Target, a phage tail assembly chaperone from Veillonella magna: MAVNVQDLISKKESIEAKKKQTYDFDTSIGTVTATMPSLSFMAEMSTMDDTSEAEQFLVLSMITEPNLKDKELQQAYECVEPIDIVRKLFLPGEIGELTKAILRTAGFGKGIEAKLHDELKN

Starting antibody Fv: VH: EVQLLESGGGLVQPGGSLRLSCAASGFPISLYATSWVRQAPGKGLEWVSAISGRKGSTYYADSVKGRFTISRDNSKNTLYLQMNSLRAEDTAVYYCAKRGLFGIYWGQGTLVTVSS VL: DIQMTQSPSSLSASVGDRVTITCRASQSVSFYLNWYQQKPGKAPKLLIYAADDLESGVPSRFSGSGSGTDFTLTISSLQPEDFATYYCQQDYDWSSMTFGQGTKVEIK

The two are predicted to dock like this:
Amino acid sequence: MAVNVQDLISKKESIEAKKKQTYDFDTSIGTVTATMPSLSFMAEMSTMDDTSEAEQFLVLSMITEPNLKDKELQQAYECVEPIDIVRKLFLPGEIGELTKAILRTAGFGKGIEAKLHDELKN
Amino acid sequence: EVQLLESGGGLVQPGGSLRLSCAASGFPISLYATSWVRQAPGKGLEWVSAISGRKGSTYYADSVKGRFTISRDNSKNTLYLQMNSLRAEDTAVYYCAKRGLFGIYWGQGTLVTVSS
Amino acid sequence: DIQMTQSPSSLSASVGDRVTITCRASQSVSFYLNWYQQKPGKAPKLLIYAADDLESGVPSRFSGSGSGTDFTLTISSLQPEDFATYYCQQDYDWSSMTFGQGTKVEIK
């Protein structure tokens, strides 16, 4: 139940691997694959003034399959900037929902409850 | 760790002026949206003013437009609210707030009392 | 400005009751809706962010739901420490960050 130092040392590779996992999401355009956003990425996203632009930036940056920056794809959808593809492919409400789903892979939305430490259970 | 420390509240007469300060730490104030929120005694929370992050654009509630000015000094990492032509209805606790990715970080507040 | 309207303005309830508070935005705020609890003399405390995500340290009897314009805060079994005023707040448009008028939850 309680975690100890030796358990953490023995789990180093699995803990590090979990942070690099990719996730599949079913969308209106099909299944896409995205990575978990890092803390540094989240900090950068938080500096963006426009909420819609921040969401599109996250979606563009975290989706690894399909390659949304593929030149042929970008040209076919007449993108001026790479980020344009996001609003051209996805439904307006879907961009927000996908953003929230991707953020949950980083542990957002999982409350951590405090409990009194029971020293008498010995 | 994000911290916001308000100061500059006090007693002032109607028509007077006061400048509130909010010393920020744990983040560069030049990159994140920050705001002032107030609460009059026995009343609800009221947004007062905001300044955007990178652009530094300023916004005001109608109730304070033309009387209050939000600003920041990036070298001191400090947010300001200059309050002019104060009225009795401006009496409130004023909170400094920072935009988080979700939700906001609050200061502890500073009391402004406008009374004869 | 995006107007936020809470309902009800106040309610009376007993310990153990299920309490529901609603919040309506004048235009879509997607999932960018927060809920705060405030007790007299204290600063507001974040309970729920992103419409339905529980802030760390907040008891699981609190939950949020909704998206777009209609949102709900639910307390599944009211506890003595839950008698407070609750506010919704949108942070979709930070240029006019707005709060609901509050809902006071009182002991019956």

The heavy chain lay against target Met42 to Thr51 and reached across to Leu103 and Phe108. The light chain met target Thr51, Glu55, the helix from Gly96 to Arg104 and the following loop. Numbering is sequential along each chain. All structures and outcomes were computed rather than measured, with each edit's effect inferred from a predicted complex. Each trial was built on and compared with the best design so far, called the reference.

Trial 1 changed heavy-chain arginine 99 to glutamine, and light-chain alanine 50 to tryptophan and alanine 51 to aspartate. The arginine had hydrogen-bonded to target Asp49 and Thr51. Both alanines lay beside target Lys100, the first bonding to it through its backbone. Predicted affinity fell sharply. The complex could not be modelled reliably, leaving the cause unresolved.

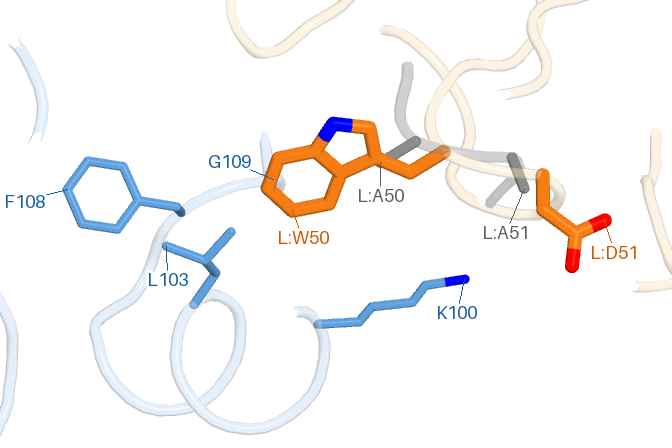
Light-chain alanine 50 to tryptophan and alanine 51 to aspartate near target Lys100 and Phe108, with old side chains gray, new ones orange and target residues blue. Dashes in these pictures mark polar contacts in a single prediction; the description keeps to bonds found in a majority of the models.

Trial 2 changed light-chain aspartate 53 to tryptophan. The aspartate, in CDR-L2, had formed a salt bridge with target Arg104 and touched Gly109. The modelled interface improved, and the edit was kept. The tryptophan lay against target Lys100, Leu103, Arg104, Phe108 and Gly109. Covering these hydrophobic groups and the aliphatic stems of the basic residues probably outweighed the loss of the Arg104 salt bridges from light-chain positions 52 and 53.

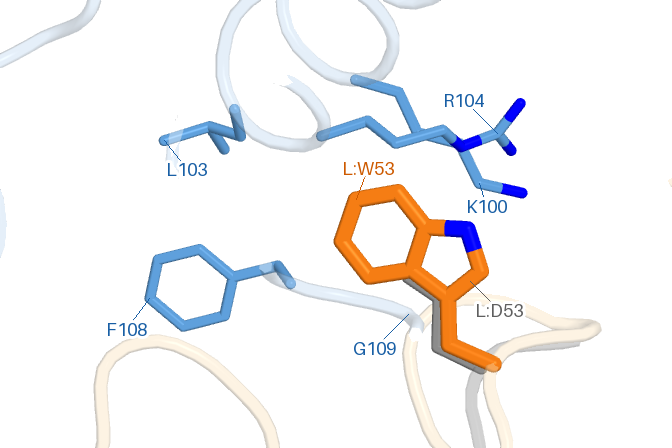
Light-chain aspartate 53 to tryptophan, with target Lys100, Leu103, Arg104 and Phe108.

Trial 3 combined heavy-chain arginine 99 to lysine and isoleucine 104 to leucine with light-chain phenylalanine 31 to tryptophan. In the reference, the arginine bonded to target Met48 and Thr51, the isoleucine had no stable contact, and the phenylalanine rested on target Gly96 and Lys100. Predicted affinity rose, and all three edits were carried forward. Light-chain Trp31 hydrogen-bonded to the target Gly96 backbone and contacted Thr99, Lys100 and Leu103, while neither new heavy-chain residue engaged the target steadily. The indole's larger face and NH donor offered the likeliest explanation, although that edit was not isolated.

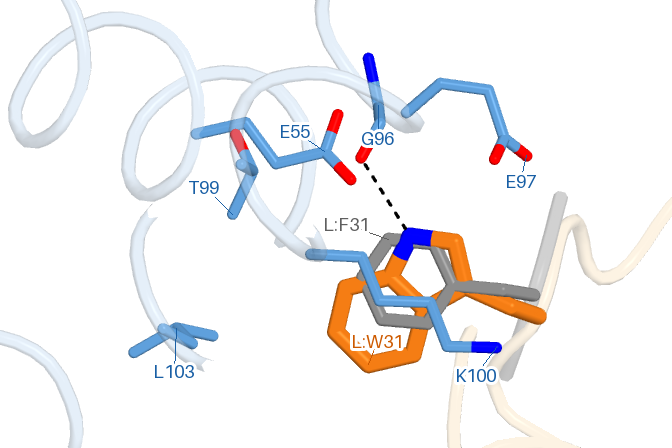
Light-chain phenylalanine 31 to tryptophan, with target Gly96, Thr99, Lys100 and Leu103.

Trial 4 changed light-chain tyrosine 49 to histidine, leucine 54 to tyrosine and serine 56 to threonine. The framework tyrosine had contacted target Phe108 and bonded to the Gly109 backbone, while the others grazed target Gly111 and Ile112. The modelled interface deteriorated. Light-chain His49 held neither contact, Trp53 of that chain lost target Leu103, and the other edits added nothing. Histidine may have been too short to replace the tyrosine hydroxyl.

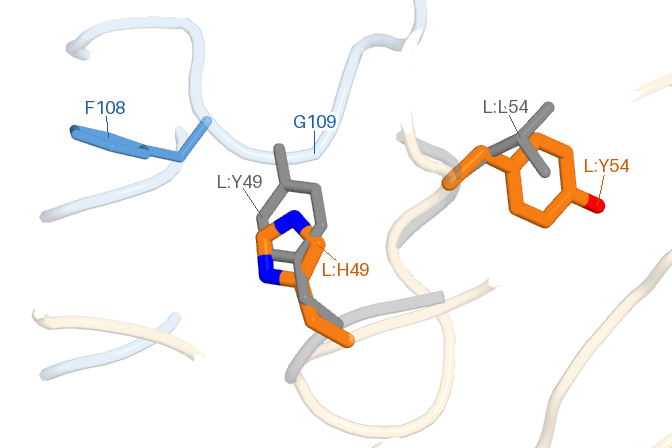
Light-chain tyrosine 49 to histidine and leucine 54 to tyrosine, with target Phe108 and Gly109.

Trial 5 changed heavy-chain tyrosine 32 to asparagine, leucine 101 to tyrosine and phenylalanine 102 to tyrosine, plus light-chain tryptophan 31 to phenylalanine. The heavy-chain residues had covered, respectively, target Ser46 and Thr47, Met42 and Met45, and Leu103 and Phe108; the tryptophan had bonded to target Gly96. A large fall in predicted affinity followed. The asparagine disengaged, heavy-chain Tyr101 traded target Met45 for Phe108, its neighbour lost Phe108, and the Gly96 bond vanished. These losses, perhaps with the cost of placing hydroxyls on a nonpolar patch, apparently outweighed new contacts with target Thr47 and Asp49.

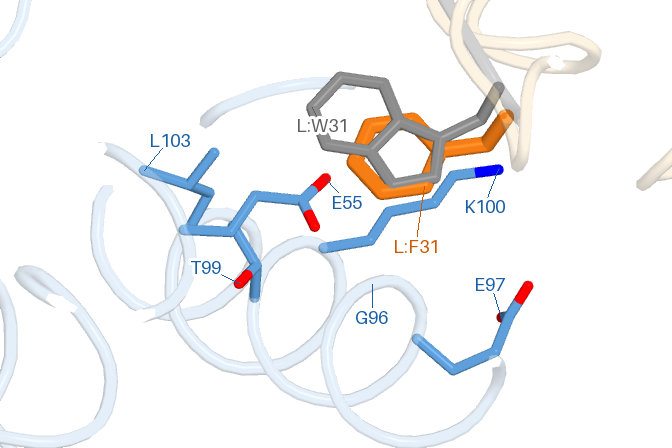
Light-chain tryptophan 31 to phenylalanine, with target Gly96, Thr99, Lys100 and Leu103.

Trial 6 changed light-chain tyrosine 92 to isoleucine. This CDR-L3 residue had leaned on target Thr51 and bonded to it through its own backbone. Predicted affinity was about the same, and the reference stood. Isoleucine lost the packing but kept the bond, suggesting that the ring contributed little.

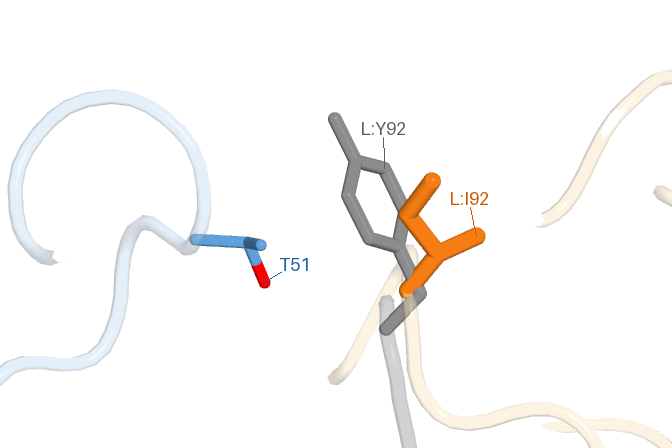
Light-chain tyrosine 92 to isoleucine, with target Thr51.

Trial 7 changed heavy-chain alanine 33 to leucine, serine 52 to glycine and leucine 101 to phenylalanine, with light-chain aspartate 91 to glycine. The alanine had lacked a stable contact, the serine touched target Asp49, the leucine covered target Met42 and Met45, and the aspartate grazed target Thr51. The modelled interface improved, making this the new reference. Heavy-chain Phe101 kept both methionine contacts, reached target Leu103 and bonded through its backbone to Ser46. Heavy-chain Leu33 took over the packing against target Asp49, and heavy-chain Lys99 bonded to the target Met48 backbone. Both glycines made only marginal contact. Better filling of the hydrophobic patch plausibly helped, but the four contributions could not be separated.

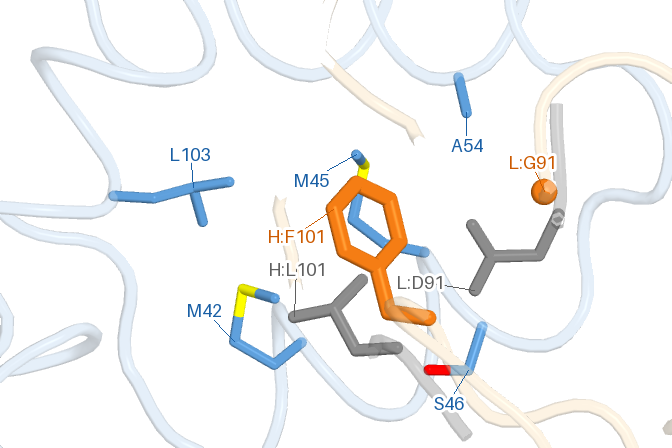
Heavy-chain leucine 101 to phenylalanine and light-chain aspartate 91 to glycine, with target Met42, Met45, Ser46 and Leu103.

Trial 8 changed heavy-chain leucine 31 to glycine and tyrosine 32 to histidine, and light-chain tyrosine 49 to leucine. The original leucine had grazed target Thr47. The heavy-chain tyrosine had bonded to the target Ala43 backbone and covered Ser46 and Thr47, and the light-chain tyrosine had bonded to target Gly109. Predicted affinity fell. Both bonds disappeared, as did that between heavy-chain Phe101 and target Ser46, and the histidine touched only Ser46. The shorter side chains probably could not reach the target backbone.

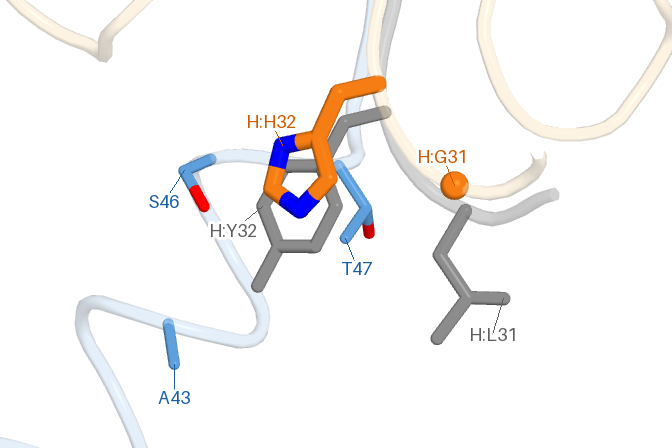
Heavy-chain tyrosine 32 to histidine and leucine 31 to glycine, with target Ala43, Ser46 and Thr47.

Trial 9 changed heavy-chain lysine 99 to phenylalanine, replacing a CDR-H3 residue bonded to the target Met48 backbone. The modelled interface deteriorated markedly. The ring found no stable partner, and heavy-chain bonds to target Ala43, Ser46 and Asp49 were also lost, although heavy-chain Lys55 gained a salt bridge with Asp49. This polar spot seemed to accommodate flexible donors such as lysine or arginine better than a rigid nonpolar ring.

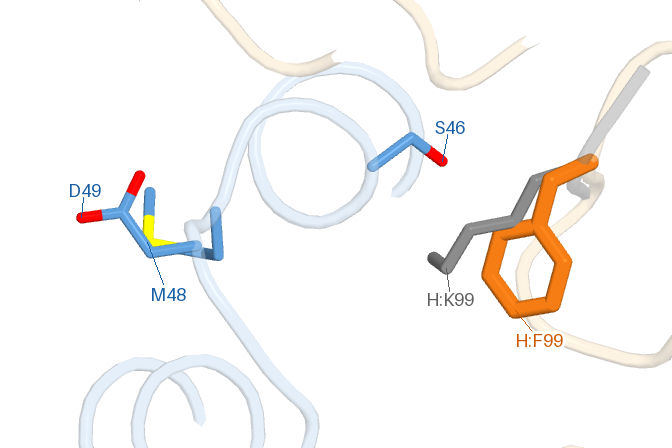
Heavy-chain lysine 99 to phenylalanine, with target Ser46, Met48 and Asp49.

Trial 10 repeated light-chain tyrosine 92 to isoleucine on the newer reference, where the tyrosine still contacted target Thr51. Predicted affinity held steady, and the edit was not kept. Isoleucine preserved both the packing and the backbone bond. Heavy-chain bonds to target Ala43, Ser46 and Met48 disappeared without evident cost, so their loss alone probably did not explain the earlier declines.

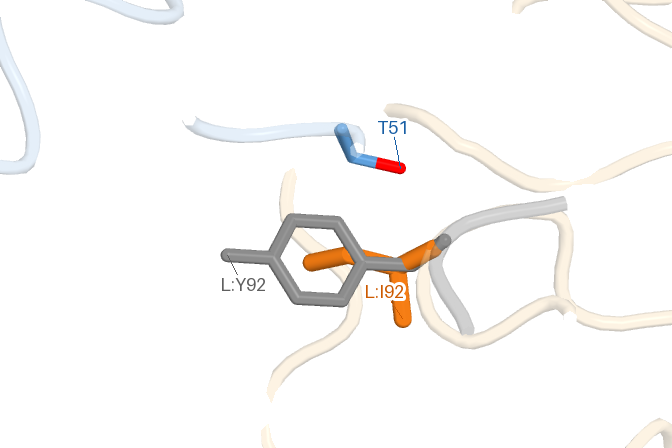
Light-chain tyrosine 92 to isoleucine, beside target Thr51.

Trial 11 changed heavy-chain glycine 53 to arginine, and light-chain tyrosine 32 to isoleucine and alanine 50 to glycine. The original glycine and alanine had bonded through their backbones to target Asp49 and Lys100, respectively. The tyrosine had lain against target Thr51 and Glu55, hydrogen-bonding to the latter. Predicted affinity dropped steeply. No dependable binding arrangement emerged, so contacts could not identify the responsible edit.

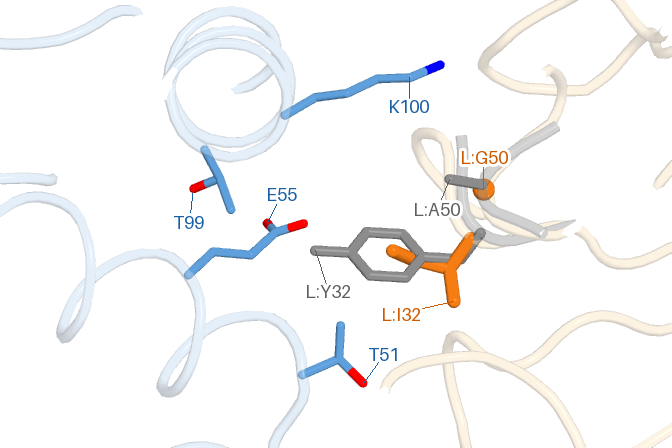
Light-chain tyrosine 32 to isoleucine and alanine 50 to glycine, with target Thr51, Glu55 and Lys100.

Trial 12 changed heavy-chain leucine 33 to isoleucine and phenylalanine 101 to serine, and light-chain tyrosine 49 and leucine 54 each to phenylalanine. In that order, the old residues had touched target Asp49, covered the Met42, Met45 and Leu103 patch, bonded to Gly109, and grazed Gly109 and Gly111. The modelled interface deteriorated. The serine left the patch and light-chain Phe49 lost its hold, whereas the isoleucine retained target Asp49 and light-chain Phe54 contacted target Gly111. The missing ring, the missing hydroxyl or both were probably responsible.

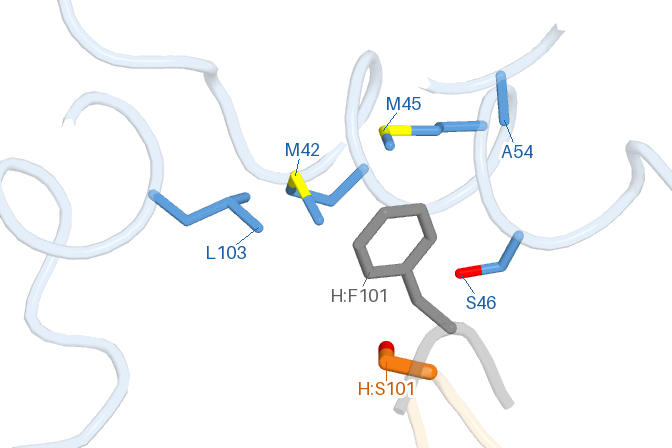
Heavy-chain phenylalanine 101 to serine, with target Met42, Met45, Ser46 and Leu103.

Trial 13 changed heavy-chain leucine 31 to tyrosine, and light-chain tyrosine 32 to phenylalanine, leucine 54 to tyrosine and serine 56 to glycine. Light-chain Tyr32 had bonded to target Glu55, while the others only brushed target Thr47 or the Gly109 to Ile112 loop. Predicted affinity fell far below that of the reference. The phenylalanine kept its packing but lost the bond, and the other new residues made little or no contact. Covering a carboxylate without supplying a donor may have been costly, though this edit was not tested alone.

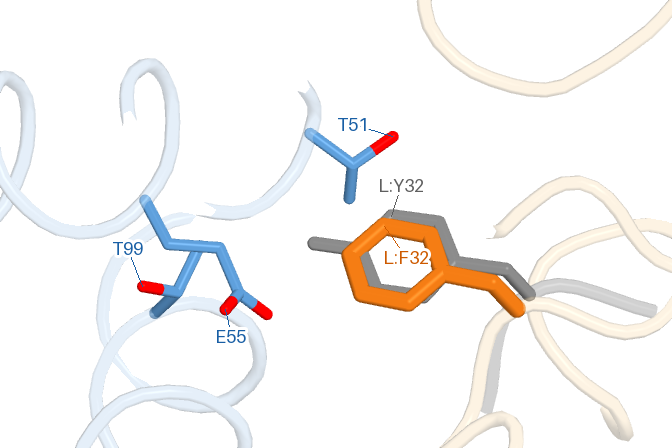
Light-chain tyrosine 32 to phenylalanine, with target Thr51, Glu55 and Thr99.

Trial 14 changed light-chain tyrosine 92 to phenylalanine at the contact with target Thr51. The modelled interface was essentially unchanged, and the reference remained. Packing and the backbone bond both persisted, implying that this hydroxyl was dispensable.

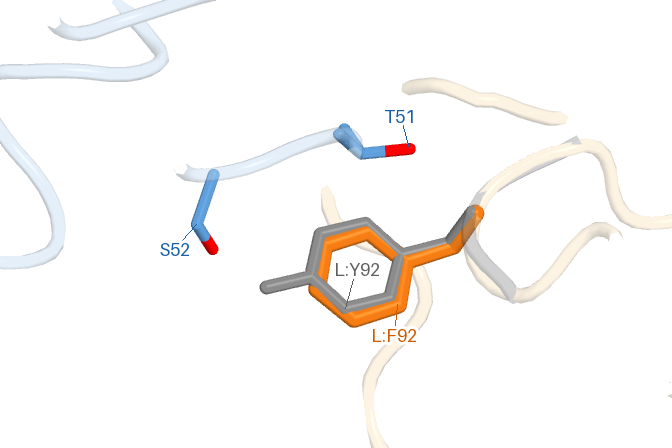
Light-chain tyrosine 92 to phenylalanine, with target Thr51 and Ser52.

Trial 15 changed heavy-chain leucine 33 to isoleucine and glycine 52 to leucine, and light-chain tyrosine 92 to tryptophan. The heavy-chain pair had bordered target Asp49, and the tyrosine had contacted target Thr51. Predicted affinity scarcely moved, and the edits were not retained. Both new heavy-chain residues pressed against target Asp49, CDR-H2 gained backbone bonds to it, and the tryptophan extended to target Ser52. Bonds to target Ala43, Ser46 and Met48 were lost. This region appeared to accept alternative arrangements without benefiting from them.

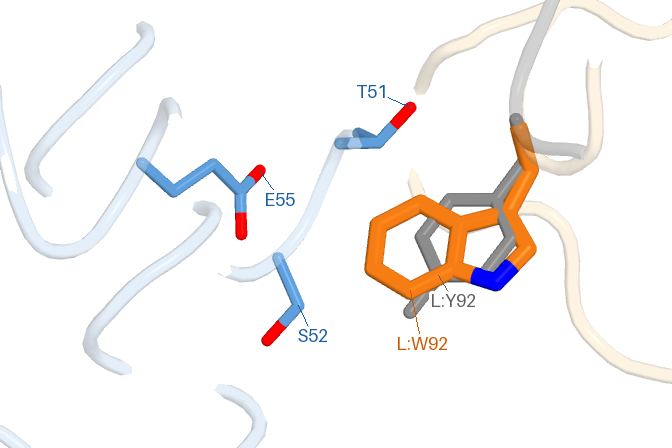
Light-chain tyrosine 92 to tryptophan, with target Thr51, Ser52 and Glu55.

The best design was the reference established in trial 7: VH: EVQLLESGGGLVQPGGSLRLSCAASGFPISLYLTSWVRQAPGKGLEWVSAIGGRKGSTYYADSVKGRFTISRDNSKNTLYLQMNSLRAEDTAVYYCAKKGFFGLYWGQGTLVTVSS VL: DIQMTQSPSSLSASVGDRVTITCRASQSVSWYLNWYQQKPGKAPKLLIYAADWLESGVPSRFSGSGSGTDFTLTISSLQPEDFATYYCQQGYDWSSMTFGQGTKVEIK

It carried heavy-chain Leu33, Gly52, Lys99, Phe101 and Leu104, and light-chain Trp31, Trp53 and Gly91. Its interface was modelled with confidence, and its predicted affinity was far above that of the starting design.

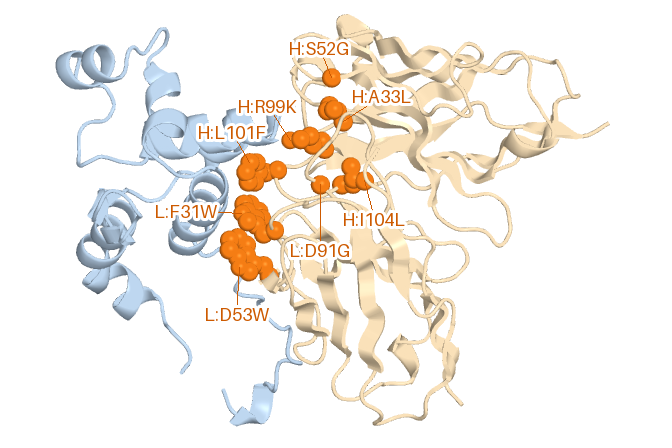
The final complex, with the target pale blue, the binder pale orange and side chains that differ from the start as orange spheres.

Overall, the predictions favored large aromatic side chains on the target's nonpolar surfaces: heavy-chain Phe101 and Phe102 over target Met42, Met45, Leu103 and Phe108, and light-chain Trp31 and Trp53 along target Gly96 to Gly109. Only light-chain Trp53 was shown to help as a single edit. They also favored tyrosines whose hydroxyls had partners, notably light-chain Tyr32 at target Glu55 and light-chain Tyr49 at the target Gly109 backbone, along with heavy-chain Tyr32 over target Ser46 and Thr47, though this evidence came from combined edits. Heavy-chain position 99 suited a flexible, basic side chain, while light-chain position 92, which bonded through its backbone, accepted every hydrophobic residue tried. The predictions argued against phenylalanine at heavy-chain position 99 and, less directly, against a small polar residue at heavy-chain position 101, removal of those tyrosine hydroxyls, or replacement of light-chain Ala50.